Tuning a nanobody against a fungal PPPDE domain

The target is a PPPDE domain-containing protein from Aspergillaceae.

Target sequence: MPTKAYIAVYIGDPVDFTKYRHTALFFEFPSYSLLMHITGAQGFFEFQKQEDYDPRNSRKLASLIKVDDISDSFTPTSIESIVSTTPIRNGRADRDWNCHNWVGEALNRLIEAGSLEFSKREAAVDKMIDICMEARHEE

Starting nanobody, numbered sequentially rather than by an antibody scheme: QVQLQESGGGLVQAGGSLRLSCAASGSDISNLFAGWYRQAPGKQREFVAISKNSRSIYAGSVKGRFTISRDNAKNTVYLQMNSLEPEDTAVYYCNVIEGVDRYWGQGTQVTVSA

This is the structural model for those sequences.
């Protein structure tokens, strides 16, 4: 039974502007589901996970983008380990770095492990960017 | 679902102090990101301070003058504002992050007169 991998894109809060949109990785394992993302503020991001949370139940979900299926030869623990150890950039030189960059890098690390194809990651990230840019720009 | 209620705003002369309070209900915020933003008329909402556990960060414009703190028994976050300047005049908003959600209070007005 393969793992289903997604990018979850959430509408902005308190106002749906592009800069307030948030992204996370969502995995449906055979026996449970896992959402993984970073939260906080620029320079103070931290990793968080939520087990058995389904983005489809959120009124704030803008889109759930299918990335790919991951072979069951990759255990839930191994997938979580790869994603959760993705570096977080809280330095002063990383002022433009955010949750979208983290999602992209986490997917790159899954490719390096052999669990995802490069073309699937590229297609999903391109769609993630398009969905985020559908929000209004703050004046 | 977190609900936030700010208080402590008001009028103060330059050089004065105020303490803002943000009482949370609906969830225990002890281990969540909690912070303060502000919005002056005609400007974008800007970051002021955020804390989680024993660590805090501040916007450069308020560092050394403002202190964020918590009372976990009261599920409350504070912003101590010292050496206030007219440029600190704004509506101050409490913010809490729970999972993928951000929660905001209604805001409290701080007005600093010259």
């Amino acid at each position: 039974m393969p793992t289903k991998a997604y990018i979850a894109v959430y509408i902005g809060d308190p106002v749906d502007f592009t800069k307030y949109r948030h992204t996370a990785l969502f995995f449906e394992f055979p026996s449970y589901s896992l959402l993984m993302h970073i939260t906080g503020a620029q320079g103070f991001f931290e990793f968080q996970k939520q087990e058995d949370y389904d983005p489809r139940n959120s009124r704030k979900l803008a889109s759930l983008i299918k990335v790919d299926d991951i072979s069951d030869s990759f255990t839930p623990t191994s997938i979580e380990s790869i994603v959760s150890t993705t570096p977080i950039r809280n330095g002063r030189a990383d002022r433009d770095w955010n949750c979208h960059n983290w999602v992209g890098e986490a997917l790159n690390r899954l490719i390096e492990a052999g669990s995802l194809e490069f073309s699937k990651r590229e297609a999903a990230v391109d769609k993630m960017i398009d969905i985020c840019m559908e929000a209004r720009h703050e004046e | 679902q977190v609900q936030l209620q700010e208080s402590g705003g008001g009028l103060v002369q330059a050089g004065g102090s105020l303490r803002l309070s943000c009482a949370a209900s609906g969830s225990d915020i002890s281990n969540l990101f909690a912070g303060w933003y502000r919005q002056a008329p005609g400007k974008q909402r800007e970051f002021v301070a955020i804390s989680k556990n024993s660590r805090s960060i501040y916007a450069g414009s308020v560092k050394g003058r403002f202190t964020i703190s918590r009372d976990n028994a009261k599920n409350t976050v504070y912003l101590q504002m010292n050496s206030l300047e007219p440029e600190d005049t704004a509506v101050y908003y409490c913010n809490v992050i729970e999972g993928v959600d951000r929660y905001w209070g209604q805001g409290t007005q701080v007005t600093v007169s010259a």

All structures and binding changes here come from a structure prediction model's assessment of each variant, and none is measured.

Trial 1. What do R55L in CDR2 and V100F and R102Y in CDR3 do to the nanobody? Result: the modelled interaction is about as strong as before. The pose, however, changes. Originally, R55 rests on target F44, V100 on target Y10, H22 and H37, and R102 hydrogen-bonds to the backbone of target G40. Now L55 meets target I111, F100 lies against a patch including target V103, L107, V125 and M128, and Y102 hydrogen-bonds to target R121 and E122. The starting design remains the running best.

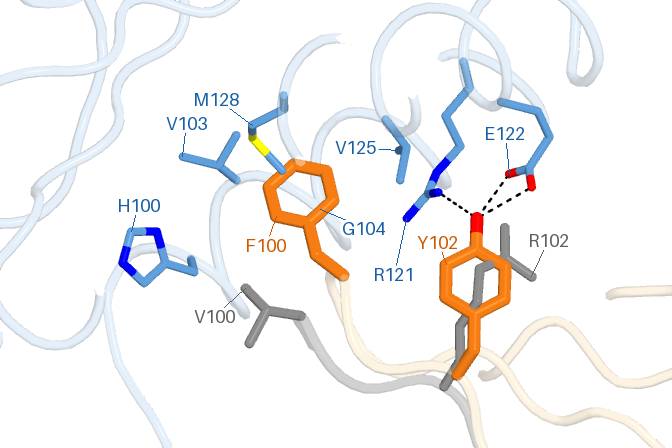
V100F and R102Y near target V103, R121, E122 and M128, with the old binder overlaid on the new pose (old side chains gray, new ones orange, target residues blue). Each close-up shows one of several predicted models, with close polar atoms joined by dashes; the text follows the consensus of the predictions, so the two can differ.

Trial 2. How does G99N fare in CDR3? Result: the modelled interface is essentially unchanged. G99 only grazes target H37, T39, Q48 and Q50, whereas asparagine hydrogen-bonds to H37 and leans on Q50. An amide suits these polar neighbours, but the bond may only offset the cost of losing water or glycine's flexibility. The running best keeps G99.

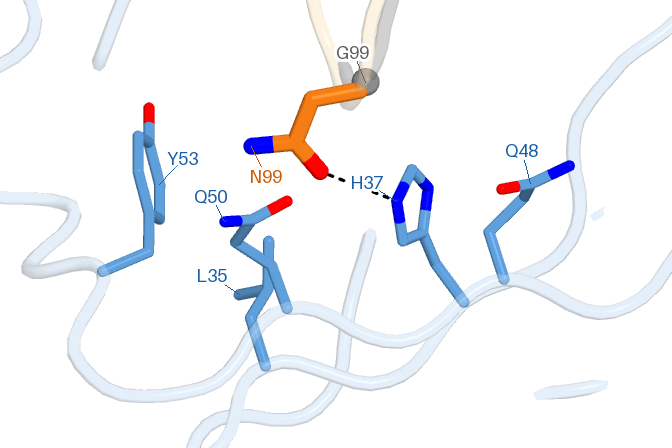
G99N beside target H37, Q48 and Q50.

Trial 3. What about F33Y in CDR1, with I97L and D101T in CDR3? Result: the set is predicted to be severely damaging. The model can no longer place the nanobody reliably. In the running best, F33 covers target T39, G40, F44 and E46, I97 adjoins it on T39 and G40, and D101 just reaches target K60. An added hydroxyl or shifted branch might spoil a close fit, but no single substitution can be blamed. None is kept.

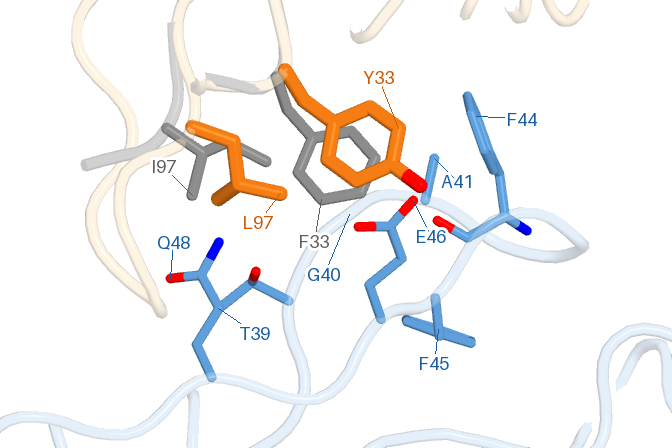
F33Y and I97L overlaid on the earlier pose, by target T39, G40 and F44.

Trial 4. What happens with I57R in CDR2, plus G99E and R102K? Result: the modelled interaction gets stronger. I57 touched only target F44, while the longer arginine also reaches target G43. E99 hydrogen-bonds to target Q50, and K102 trades the bond to target G40 for contact with target D13, whose negative charge should suit lysine. Nanobody I97 loses touch with target T39. The credit cannot be divided here, and all three enter the running best.

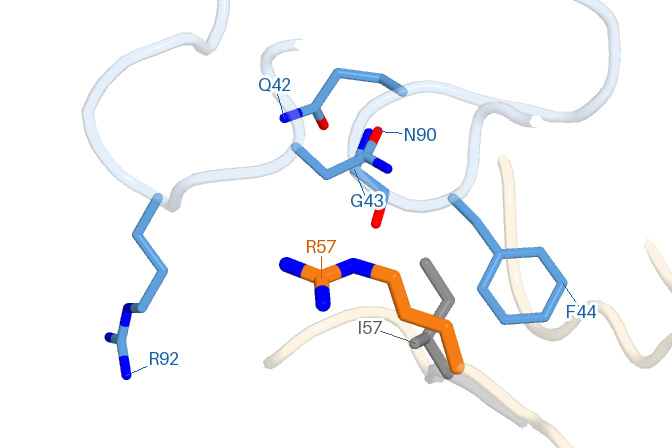
I57R beside target Q42, G43 and F44.

Trial 5. How do S51P and R57T play out in CDR2? Result: the modelled interface deteriorates sharply. No dependable pose emerges. S51 only brushed target F44, but proline could distort the backbone between nanobody I50 and K52, which both contact the target. Threonine may also be too short to cover target G43 and F44 as R57 does. Both are dropped.

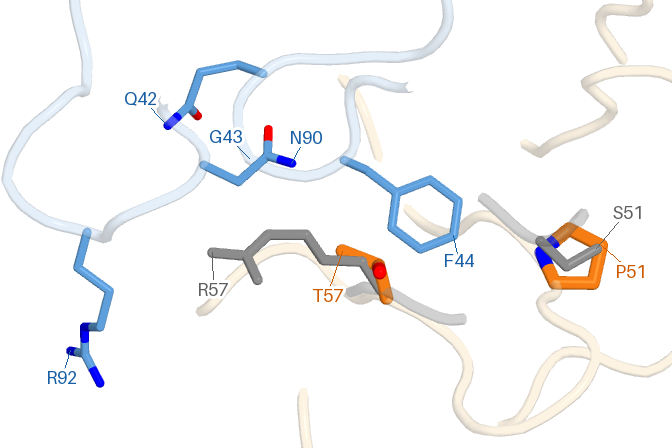
R57T and S51P overlaid on the earlier pose, near target G43 and F44.

Trial 6. What does E99G do by itself? Result: it is expected to enhance affinity. The hydrogen bond to target Q50 disappears, leaving glycine's faint contacts with target H37, T39, Q48 and Q50. Lost contacts do not explain a gain, though confining a charged side chain here may cost more than its bond repays. This suggests that trial 4's gain came from I57R, R102K or both. G99 returns to the running best.

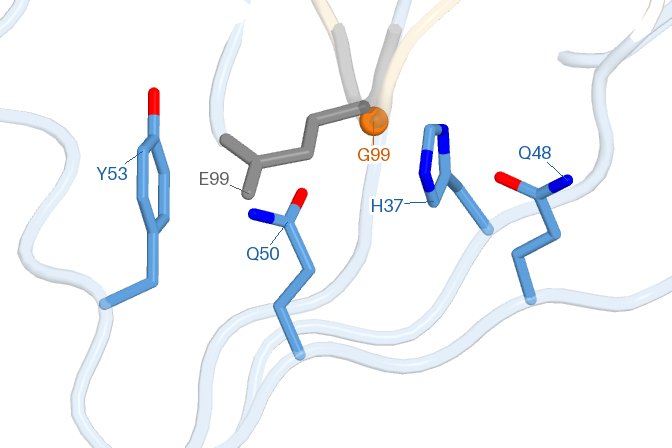
E99G next to target H37, Q48 and Q50.

Trial 7. What follows from F33N and G99Q, together with S56E in CDR2? Result: the modelled interaction gets much weaker. The nanobody's position becomes uncertain. Asparagine is a small, polar replacement for the ring lying on target T39, G40, F44 and E46, making it a plausible culprit. Yet the other substitutions put larger groups where contact was slight, near target F44 and H37, and could contribute. The running best stands.

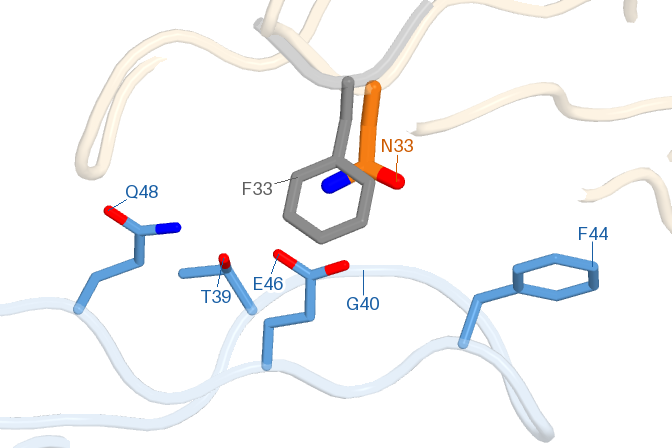
F33N among target T39, G40, F44 and E46.

Trial 8. How does the nanobody respond to F33K, I97V and K102G? Result: together they are expected to reduce affinity greatly. The model finds no convincing arrangement. Lysine replaces the ring beside target F44 with a flexible, charged chain, valine shortens the side chain on target G40, and glycine removes the one on target D13. Any of these could matter, and none is carried forward.

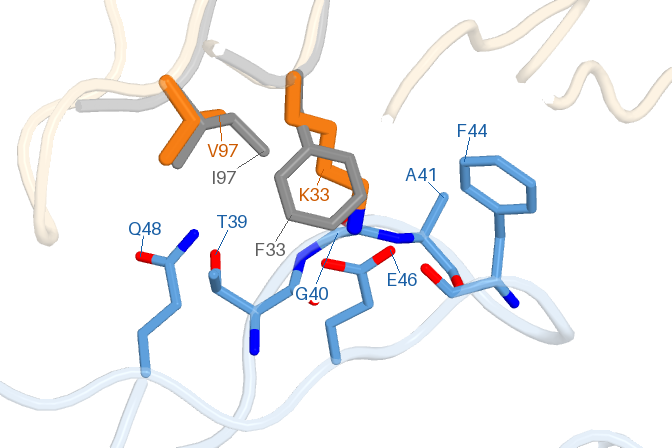
F33K and I97V overlaid on the earlier pose, near target T39, G40 and F44.

Trial 9. What comes of S56A with I97T? Result: the modelled interface deteriorates. A56 skims target F44 just as serine did, but T97 has no consistent contact where isoleucine rested on target G40. Glycine leaves its backbone open to a neighbouring side chain, and the smaller, more polar threonine may cover it poorly. That is the likelier cause, though it is not isolated. Neither substitution stays.

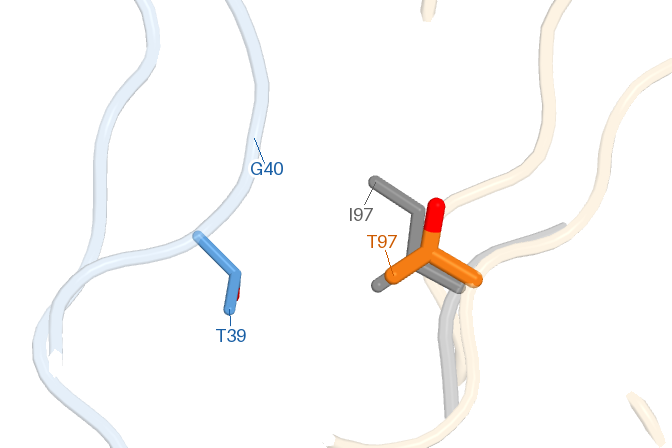
I97T with target T39 and G40.

Trial 10. What is the effect of S51I, R55V and R57I? Result: this combination is predicted to be highly damaging. Its pose is too uncertain to interpret. All three positions border target F44, and R55 now also forms a salt bridge with target E46, which valine cannot make. I57 was compatible with the starting pose, so suspicion falls more on the other two or on the combination. The running best is unchanged.

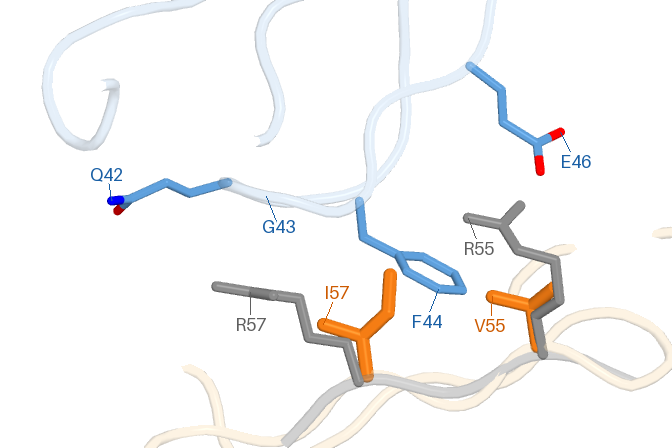
R57I and R55V overlaid on the earlier pose, beside target F44 and E46.

Trial 11. Where do F33W and S51A lead? Result: the modelled interaction weakens drastically. The model cannot settle on a placement. Alanine changes little in size at a position on the fringe of target F44, while tryptophan must fit a larger ring against target T39, G40, F44 and E46. Shape may therefore matter as much as aromatic character, although S51A could share the blame. Both are discarded.

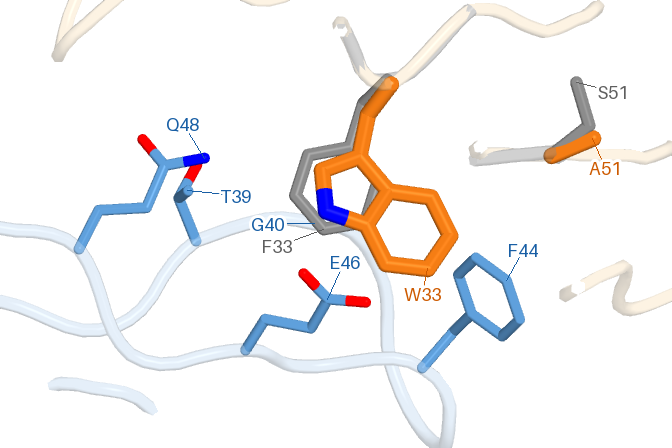
F33W and S51A overlaid on the earlier pose, around target T39, F44 and E46.

Trial 12. What if I50F in CDR2 is paired with D101P? Result: a large reduction in affinity is expected. No trustworthy complex is predicted. I50 sits against target G40 and F44, where a rigid ring may not fit. D101 has little contact with target K60, but proline could reshape CDR3. Neither joins the running best.

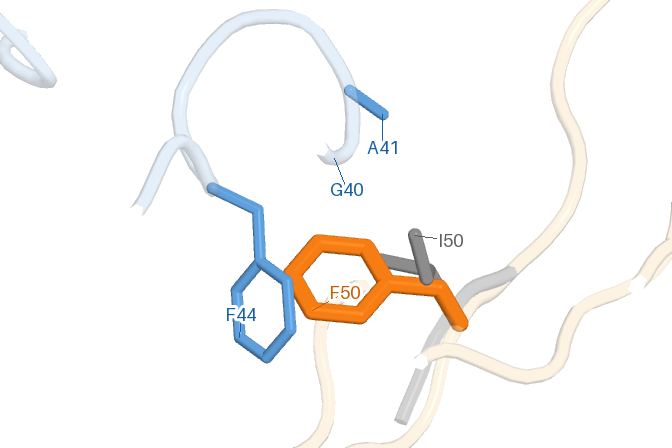
I50F overlaid on the earlier pose, by target G40, A41 and F44.

Trial 13. How do I50L, R57M and G99S compare? Result: the modelled interaction gets weaker. L50 keeps target G40 and F44 and adds A41, while M57 covers target G43 and F44 as arginine did. S99 gains hydrogen bonds to target H37 and Q50, and nanobody K52 now touches target F44. These richer contacts do not account for the decline, and the set is left behind.

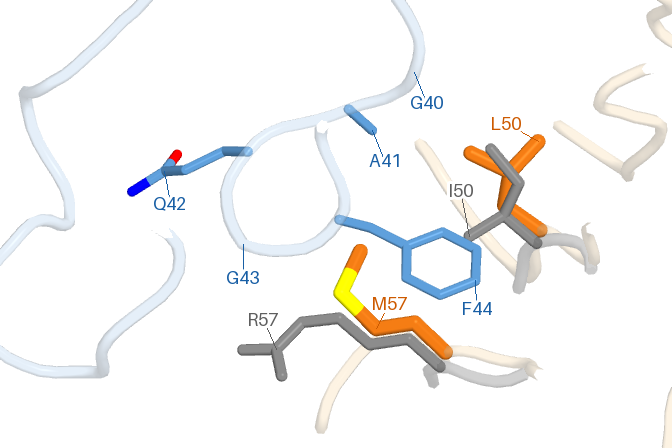
R57M and I50L along target G40, A41, G43 and F44.

Trial 14. What do F33Y, R55M and G99S bring? Result: the modelled interface deteriorates badly. The docking becomes unreliable. Tyrosine adds a hydroxyl to the ring beside target F44, and methionine cannot keep R55's salt bridge to target E46. G99S was compatible with a defined pose in trial 13, which points toward the other two without proving either responsible. Nothing is retained.

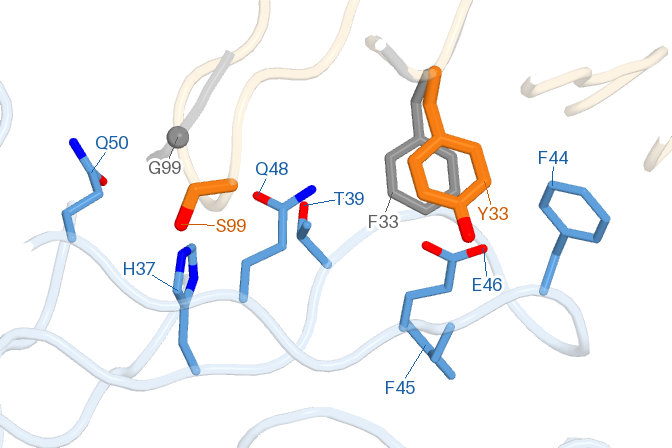
F33Y and G99S overlaid on the earlier pose, near target H37, T39, F44 and Q50.

Trial 15. What does V100L do alone? Result: it is predicted to be very damaging. In the running best, valine nestles against target Y10, H37 and Y53. Leucine keeps these neighbours and adds target L35, so the contacts offer no clear explanation. Perhaps valine's compact shape fits this aromatic patch with less strain. V100 stays.

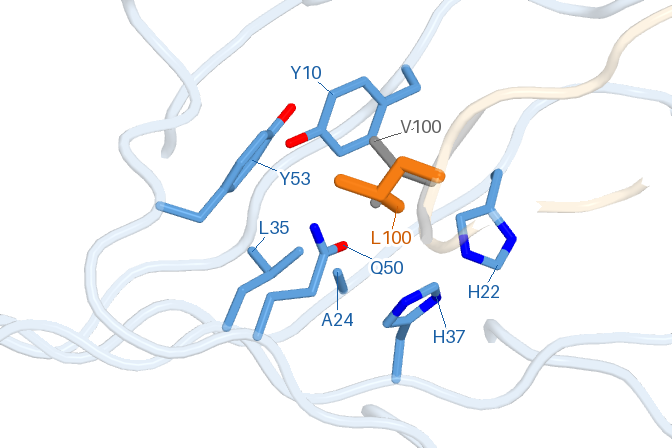
V100L among target Y10, L35, H37 and Y53.

Trial 16. How does K52N behave in CDR2? Result: the modelled interaction becomes far weaker. The model loses confidence in the pose. K52 lies against target E46 and forms a salt bridge with it, whereas asparagine is shorter and neutral. With no other substitution present, this is good evidence that lysine's charge, reach or both matter. K52 is kept.

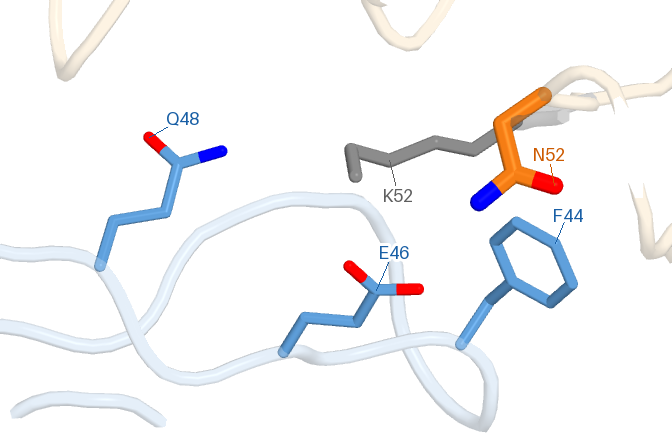
K52N overlaid on the earlier pose, next to target F44, E46 and Q48.

Trial 17. What happens when R57L accompanies K102H? Result: the pair is predicted to be advantageous. The partners stay the same, with L57 on target G43 and F44 and H102 on target D13. Leucine may suit the exposed phenyl ring, but methionine is also nonpolar and was part of a decline in trial 13. The contacts cannot say which substitution helps. Both pass into the running best.

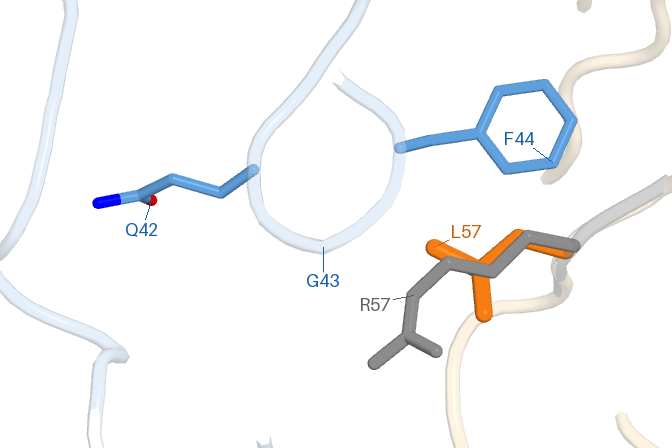
R57L against target Q42, G43 and F44.

Trial 18. What do N53D, S56T and L57F do in CDR2? Result: the modelled interface improves. F57 lies on target G43 and F44, plausibly offering a broader surface than leucine. T56, like serine, only skirts F44, which nanobody K52 now touches. N53 had no stable partner, and D53 sits near the like charge of target E46. That should be unfavorable, so the shared gain does not show that D53 helps. All three are carried forward.

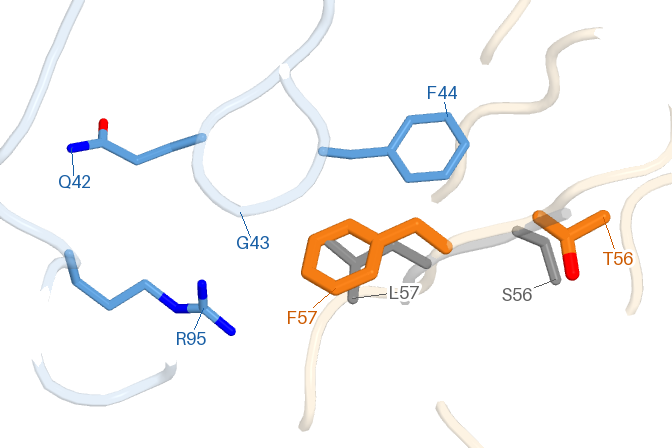
L57F and S56T near target G43, F44 and R95.

This design is the overall best, with a confidently modelled interface and a predicted interaction much stronger than at the start. Its net substitutions are N53D, S56T, I57F and R102H.

Final nanobody: QVQLQESGGGLVQAGGSLRLSCAASGSDISNLFAGWYRQAPGKQREFVAISKDSRTFYAGSVKGRFTISRDNAKNTVYLQMNSLEPEDTAVYYCNVIEGVDHYWGQGTQVTVSA

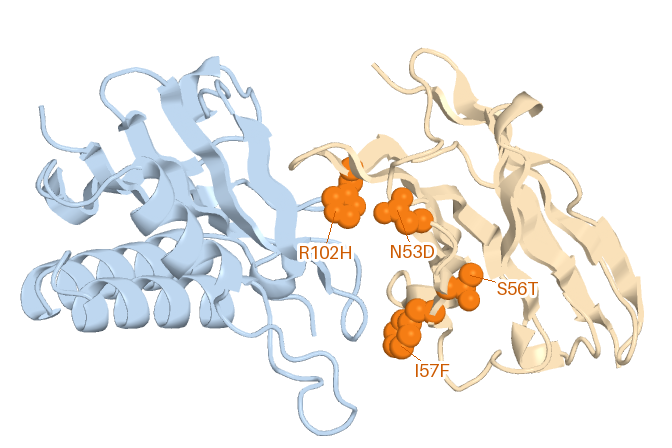
The final complex, with the target pale blue, the binder pale orange and side chains that differ from the start as orange spheres.

What does this target want from a binder? The predictions favor nonpolar cover over the target's stretch from T39 to F44, supplied by nanobody F33, I50, F57 and I97. Position 57 accepts several side chains, with phenylalanine in the best design. The others look less forgiving: every variant that changes F33, I50 or I97 fares worse, though always with other substitutions present.

Target E46 appears to want long, positive partners. The case for nanobody K52 is direct, and that for R55 is suggestive. In CDR3, the predictions favor compact V100 near target Y10, glycine at 99, and histidine at 102 against target D13, although that histidine is never tested alone. The untested framework also takes part, with nanobody Q44 hydrogen-bonding to target K19 and E138, R45 and W104 resting on target P14, W104 bonding to target D13, and F47 touching target A41.

The predictions argue against asparagine at nanobody position 52, leucine at 100 and glutamate at 99, and more tentatively against CDR prolines or replacing F33. They also caution against adding contacts for their own sake, since no variant with new hydrogen bonds at position 99 shows a benefit that can be traced to them.